# Substitutions in a minibinder against the regulatory protein AsnC

The target was AsnC, a regulatory protein from Actinomycetes, or possibly one domain of it. Its binding site consisted mainly of a helix, a neighboring strand and the adjoining loops.

Target sequence: MRHVDDLDARILLALDADPRATTVALADRLGLARNTVQARLKRLEESGLLREHSRRVAPAALGYPLTALITMSISQRVGQPTQEAILRIPEVVELLVTTGDGDLLARVVARDTTDLHRITNLLLEAPGVVRSNTTIVLQEVQPFSVRSLLRRHAGD

Starting minibinder, 94 residues: GRSAVTMSITTDADGSAVEADLNLRFRGRSISGTLSASSGDDDAENDPLARLRELLSKARDLSEEEREILLDYVKLQFDSARRHRRRRRRRRRR

The binder's first strand paired with the target strand between Val130 and Thr134, while its second helix lay against target residues including Thr113, His117, Ile136 and Leu138. Each candidate was made from the working design, the best one up to that point. All structures and outcomes here were computed, not measured.

## Candidate 1: T11Q

Binder Thr11, in the first strand, rested against target Leu124 and paired backbones with Ser132. For this binder, T11Q was predicted to be roughly binding-neutral, and it was not kept. Gln11 preserved both contacts, while binder Gln77 gained packing against target His117. Backbone pairing needs no particular side chain, which may explain the tolerance.

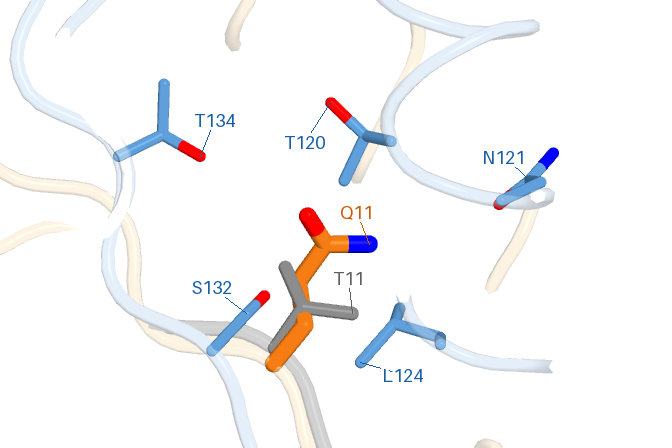
T11Q, with the old side chain gray, the new one orange, and target residues including Leu124 and Ser132 blue. These views use one predicted model apiece and draw its polar contacts as dashes; the text follows the consensus of the predictions, so the two can differ.

## Candidate 2: I9A/A13N

Binder Ile9 paired backbones with target Thr134. Ala13, in the binder loop after that strand, did likewise with target Val130 and nestled against it and Leu124. The computed result for I9A/A13N was weaker binding, so both were dropped. The binder could not be placed reliably, leaving the cause and the responsible substitution unknown.

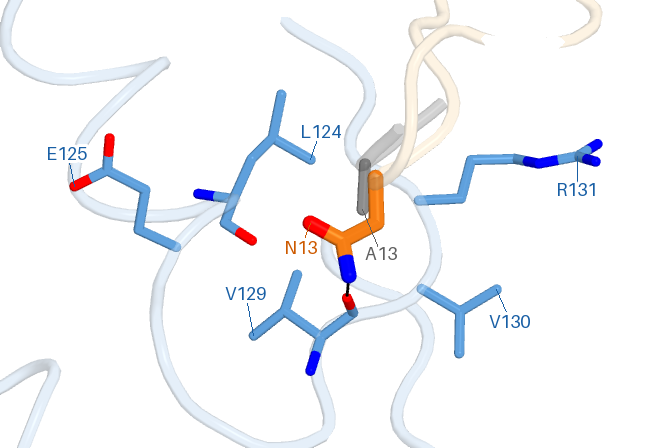
A13N, with target Leu124, Val130 and Arg131.

## Candidate 3: A13R

Binder Ala13, beside target Leu124 and Val130, became arginine. Following A13R, the modelled complex was about equally stable, and alanine stayed. Arg13 retained the Val130 contacts and hydrogen-bonded to the target backbone at Leu124, Glu125, Ala126 and Val129. Immobilizing a long side chain may have offset those bonds.

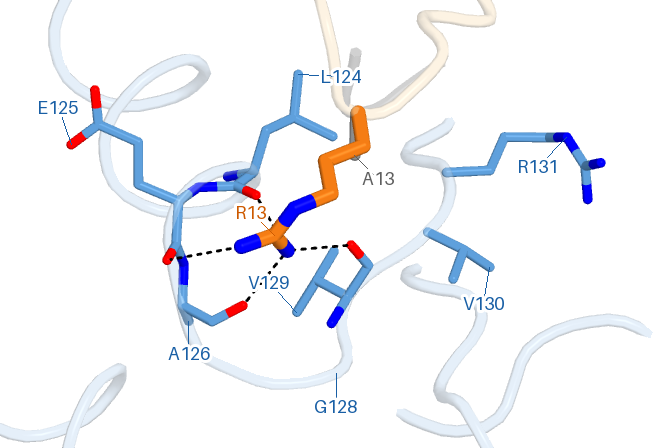
A13R, with target Leu124, Glu125, Ala126, Val129 and Val130.

## Candidate 4: Q77R

Gln77, on the binder's second helix, hydrogen-bonded to target His117. Q77R was a large predicted gain for binding and entered the working design.

Arg77 hydrogen-bonded to both His117 and Asn121 on the target helix and lay against His117 and Thr120, although binder Ala13 lost its packing with target Leu124. Arginine's length and multiple hydrogen-bond donors probably let it bridge polar residues one helical turn apart.

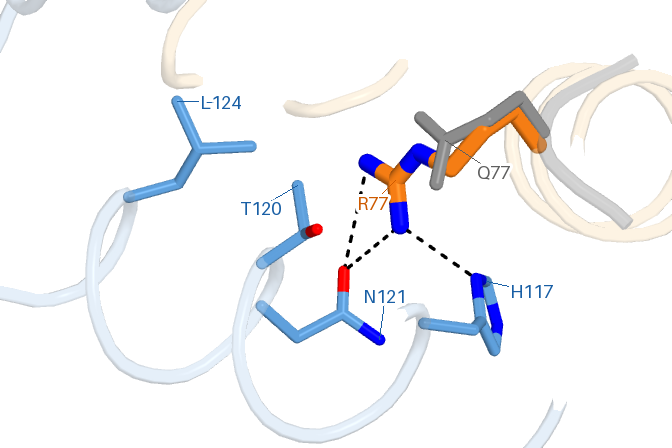
Q77R, with target His117, Thr120 and Asn121.

## Candidate 5: A13E/S80D

Binder Ala13 still held target Val130, while binder Ser80 only grazed target His117. For this binder, A13E/S80D was predicted to hinder binding and was discarded. Asp80 leaned on His117 and hydrogen-bonded to target Asn121, but Glu13 made no lasting contact. Losing the Val130 pairing may have outweighed the additions, though neither substitution was tested alone.

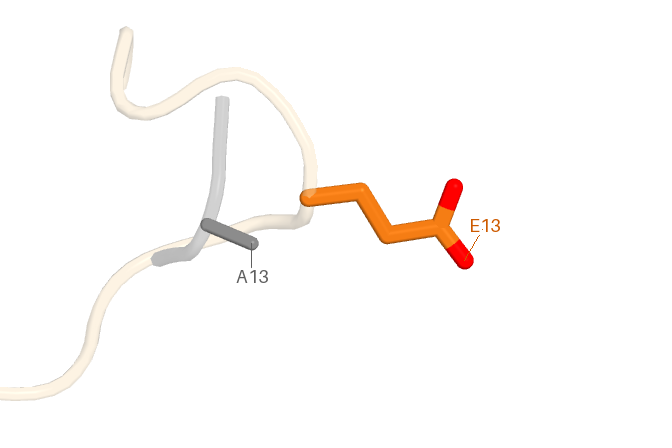
A13E, with the old binder overlaid on the new pose and no target residue near enough to draw.

## Candidate 6: L62M

Leu62, in a binder loop, brushed target Leu138. Computed binding for L62M was essentially unaltered, so leucine remained. Met62 made the same glancing contact, suggesting little to choose between these two hydrophobic side chains.

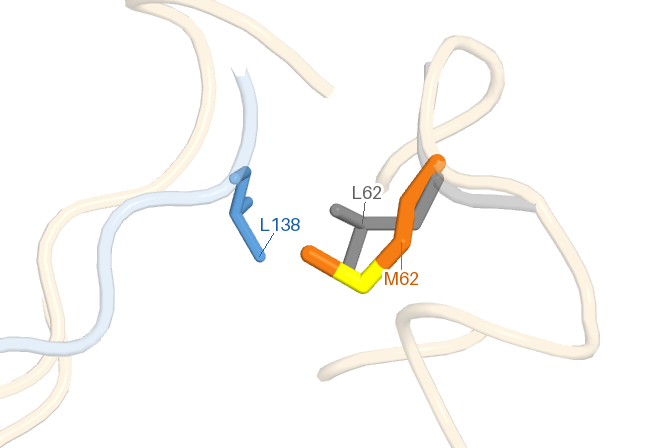
L62M, with target Leu138.

## Candidate 7: Y73W/R77S

Tyr73, on the binder's second helix, sat among target Thr113, Leu116, His117, Thr134 and Ile136, hydrogen-bonding to Thr120 and Thr134. Binder Arg77 bridged target His117 and Asn121. Following Y73W/R77S, the modelled complex was far less stable, and the pair was rejected.

Trp73 kept the packing but, lacking tyrosine's hydroxyl, made neither hydrogen bond. Ser77 scarcely reached His117, and binder Ile69 came away from target Thr113. The lost polar contacts were a likely cause, though the blame could not be divided between the substitutions.

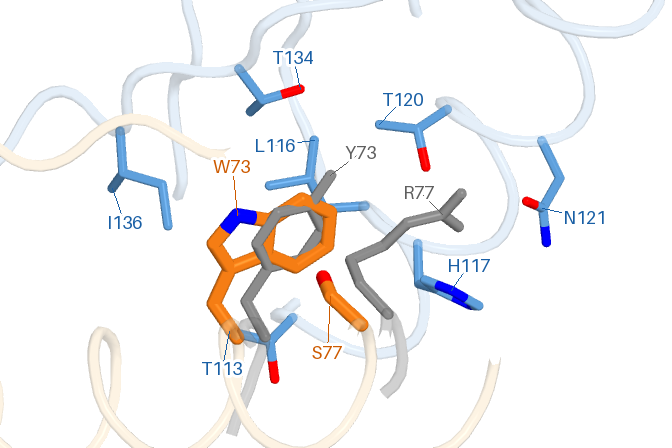
Y73W/R77S, with target residues including His117, Thr120, Asn121 and Thr134.

## Candidate 8: D61S

Asp61, in a binder loop, had no consistent contact with the target. D61S was about binding-neutral in the prediction and was not adopted. Ser61 also stayed clear, which probably explained why removing the charge mattered little.

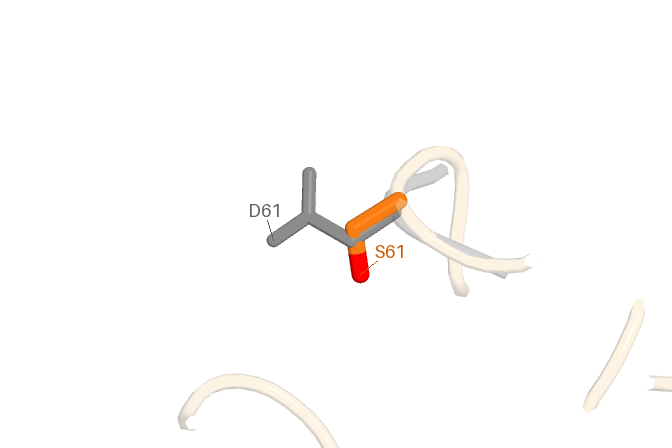
D61S, with no target residue close enough to show.

## Candidate 9: I9V/E66Q

Binder Ile9 paired backbones with target Thr134, and Glu66, on the binder's second helix, rested on target Leu138. For this binder, I9V/E66Q was predicted to help binding, and both joined Q77R in the working design.

Val9 preserved the pairing, while Gln66 kept its packing and added a hydrogen bond to the Leu138 backbone. Glutamine can donate to a backbone carbonyl, which charged glutamate cannot. That was a plausible source of the gain, but no candidate separated the two substitutions.

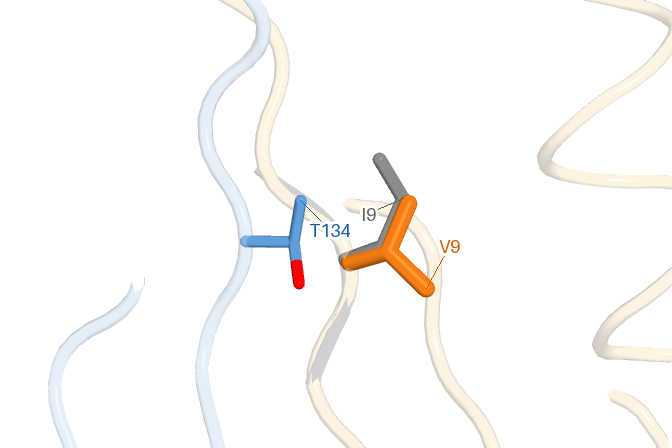
I9V, with target Thr134.

## Candidate 10: T11Q

Binder Thr11, still touching target Leu124 and paired with Ser132, became glutamine in the updated working design. Computed binding for T11Q was weaker this time, so threonine stayed. Both contacts persisted, and binder Arg77 even added a hydrogen bond to the backbone of target His117. The contacts did not explain why a previously neutral substitution now carried a cost.

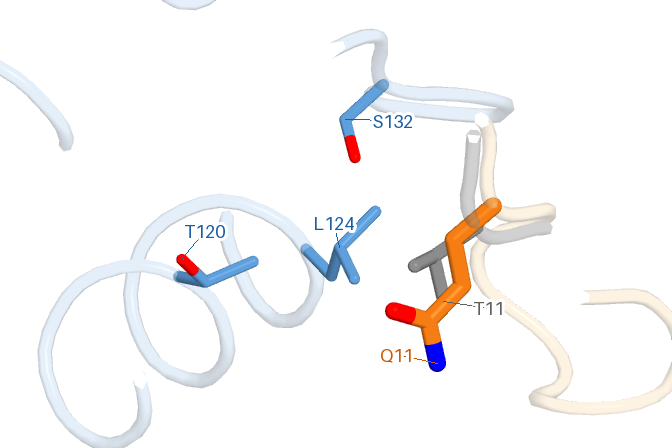
T11Q, with target Thr120, Leu124 and Ser132.

## Candidate 11: T6S

Thr6 lay in the binder's first strand without a regular target partner. Following T6S, the complex was predicted to be about as stable, and the working design was unchanged. Ser6 found no partner either, so the missing methyl group presumably meant little to the interface.

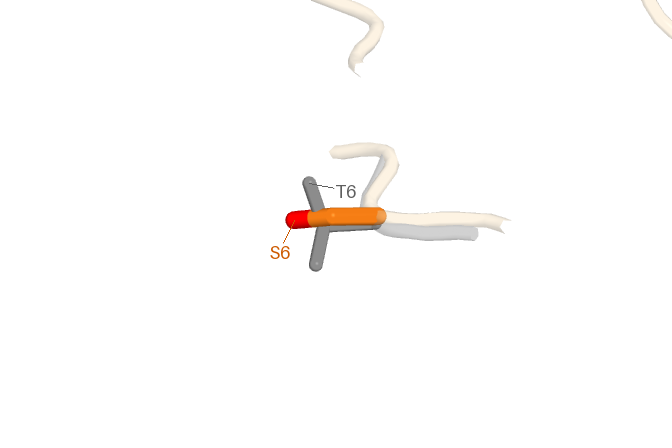
T6S, with no target residue within drawing range.

## Candidate 12: L70Y

Leu70, on the binder's second helix, fitted against target Ile136 and Leu138. L70Y was a predicted loss for binding and was set aside. Tyr70 only skimmed Ile136 and left Leu138, which binder Met7 now touched. The larger, rigid ring seemingly fitted this hydrophobic patch less well than leucine.

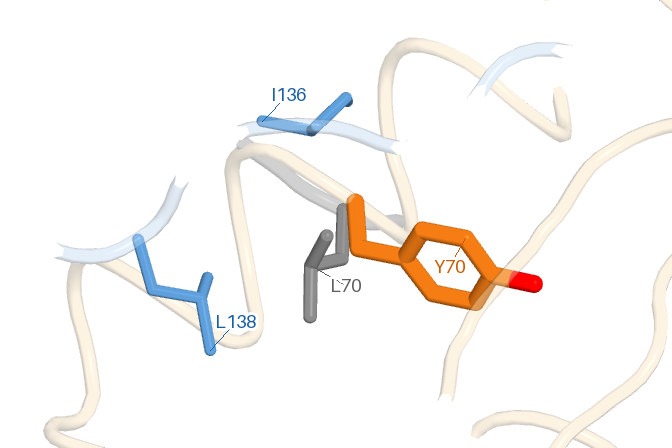
L70Y, with target Ile136 and Leu138.

## Candidate 13: S30T

Ser30, in the binder's third strand, made no sustained target contact. For this binder, S30T was predicted to help binding and was carried forward. Thr30 made none either, so contacts offered no explanation. Threonine's preference for strands might have steadied the binder's fold.

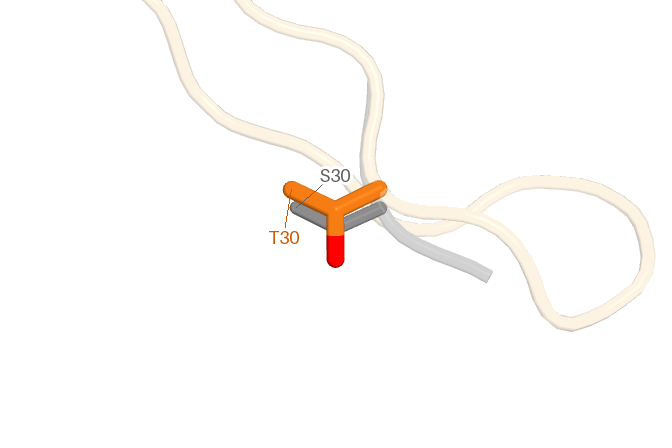
S30T, with no target residue near enough to appear.

## Candidate 14: M7R

Met7, in the binder's first strand, lightly touched target Thr134 and Thr135. The computed result for M7R was much weaker binding, and methionine was retained. Arg7 settled against target Leu138, while binder Leu62 lost the packing it had by then acquired there. Binder Ala13 regained target Leu124. Bringing a charge onto the hydrophobic patch may have caused the damage.

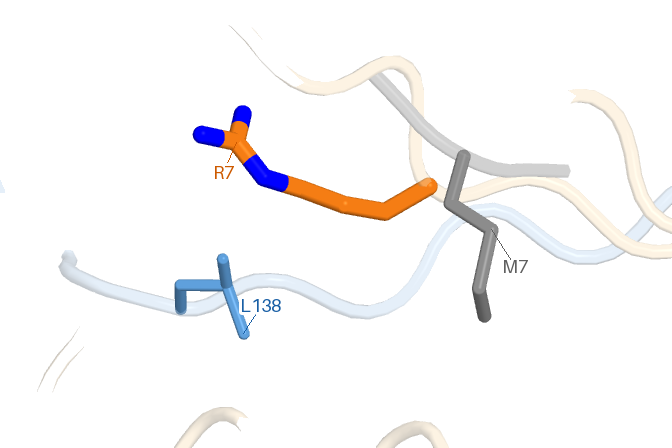
M7R, with target Leu138.

## Candidate 15: L70Y

Binder Leu70, still against target Ile136 and Leu138, became tyrosine again, now with Thr30 present. Following L70Y, the modelled complex was less stable, so leucine stayed. Tyr70 again made only marginal contact with Ile136, and target Leu138 gained binder Met7 but lost binder Leu62. The repeat supported a poor fit for the ring.

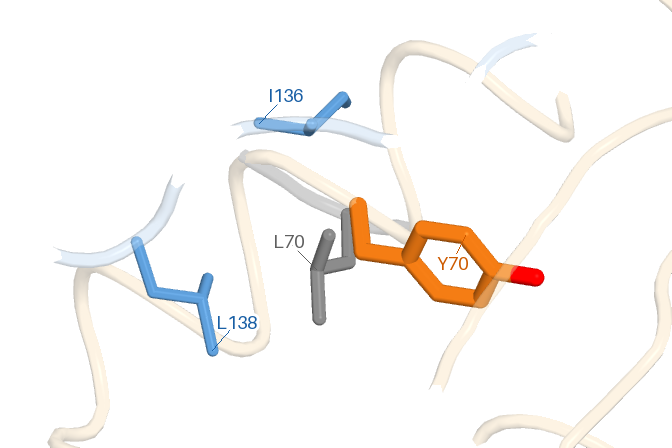
L70Y, shown beside target Ile136 and Leu138.

## Candidate 16: Y73R

Binder Tyr73 spanned the target's helix and strand, touching Thr113, Leu116, Thr134 and Ile136 and hydrogen-bonding to Thr120 and Thr134. Y73R was a large predicted loss for binding and was rejected. No dependable bound arrangement emerged, so the new contacts were unknown. A flexible, charged chain was probably a poor replacement for a ring in this partly hydrophobic spot.

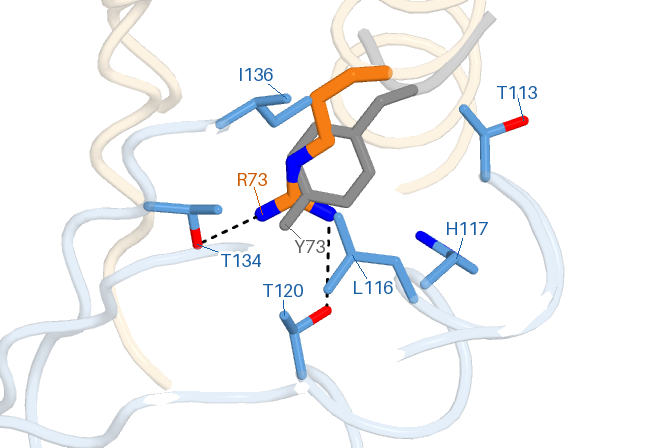
Y73R, with target residues including Leu116, Thr120, Thr134 and Ile136.

## Candidate 17: R77M

Binder Arg77 hydrogen-bonded to target His117 and Asn121 and lay along His117 and Thr120. For this binder, R77M was predicted to hinder binding severely, and arginine stayed. Met77 preserved the packing but neither hydrogen bond, and binder Leu62 slipped off target Leu138. Together with the glutamine and serine variants, this suggested that the position needed both reach and a polar tip.

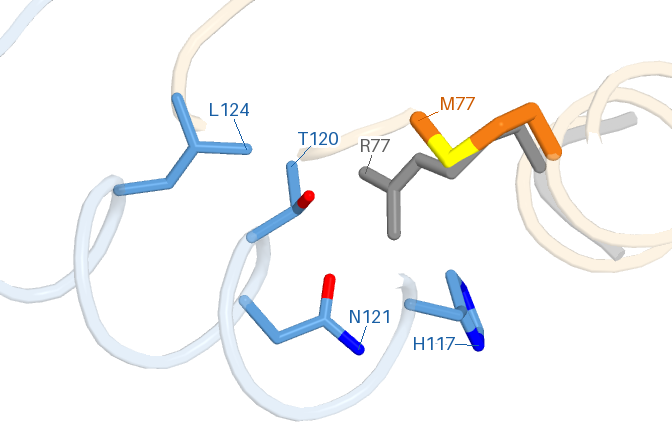
R77M, with target His117, Thr120 and Asn121.

## The final design: I9V/S30T/E66Q/Q77R

Candidate 13 was the best overall. It was predicted to bind far better than the starting design, with a confidently modelled interface.

Final sequence: GRSAVTMSVTTDADGSAVEADLNLRFRGRTISGTLSASSGDDDAENDPLARLRELLSKARDLSEEQREILLDYVKLRFDSARRHRRRRRRRRRR

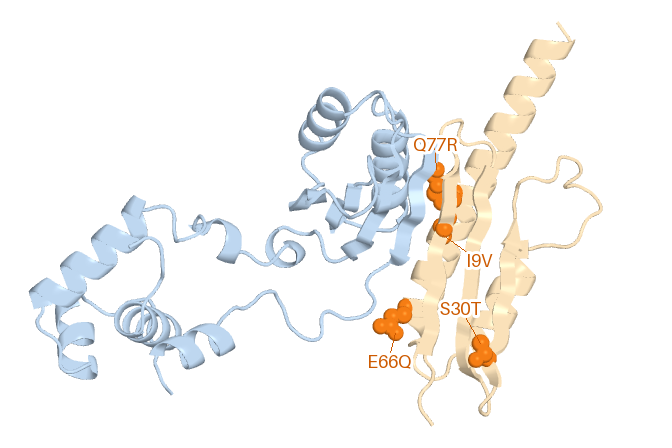
The whole final complex, with the target pale blue, the binder pale orange, and side chains that differ from the start as orange spheres.

## What this target wanted from a binder

On the binder's second helix, the predictions favored tyrosine at 73, with a ring to pack between the target's helix and strand and a hydroxyl for Thr120 and Thr134. At 77 they favored arginine, a long hydrogen-bond donor reaching target His117 and Asn121. Leucine at 70 suited target Ile136 and Leu138, with binder Leu62, Ile69 and Leu76 supplying further hydrophobic packing.

The favored design also kept backbone pairing through binder positions 9, 11 and 13, with threonine at 11 and alanine sufficient at 13. Binder Ser8 and Thr10 hydrogen-bonded to target Asn133, and binder Asp12 formed a salt bridge with target Arg131, though these three were never varied. Binder Val9 and Gln66 were favored as a pair, and Thr30 helped from outside the interface.

The predictions argued against arginine at binder positions 7 or 73, tyrosine at 70, and substitutions that gave up the hydrogen bonds to the target helix or the backbone pairing with its Val130.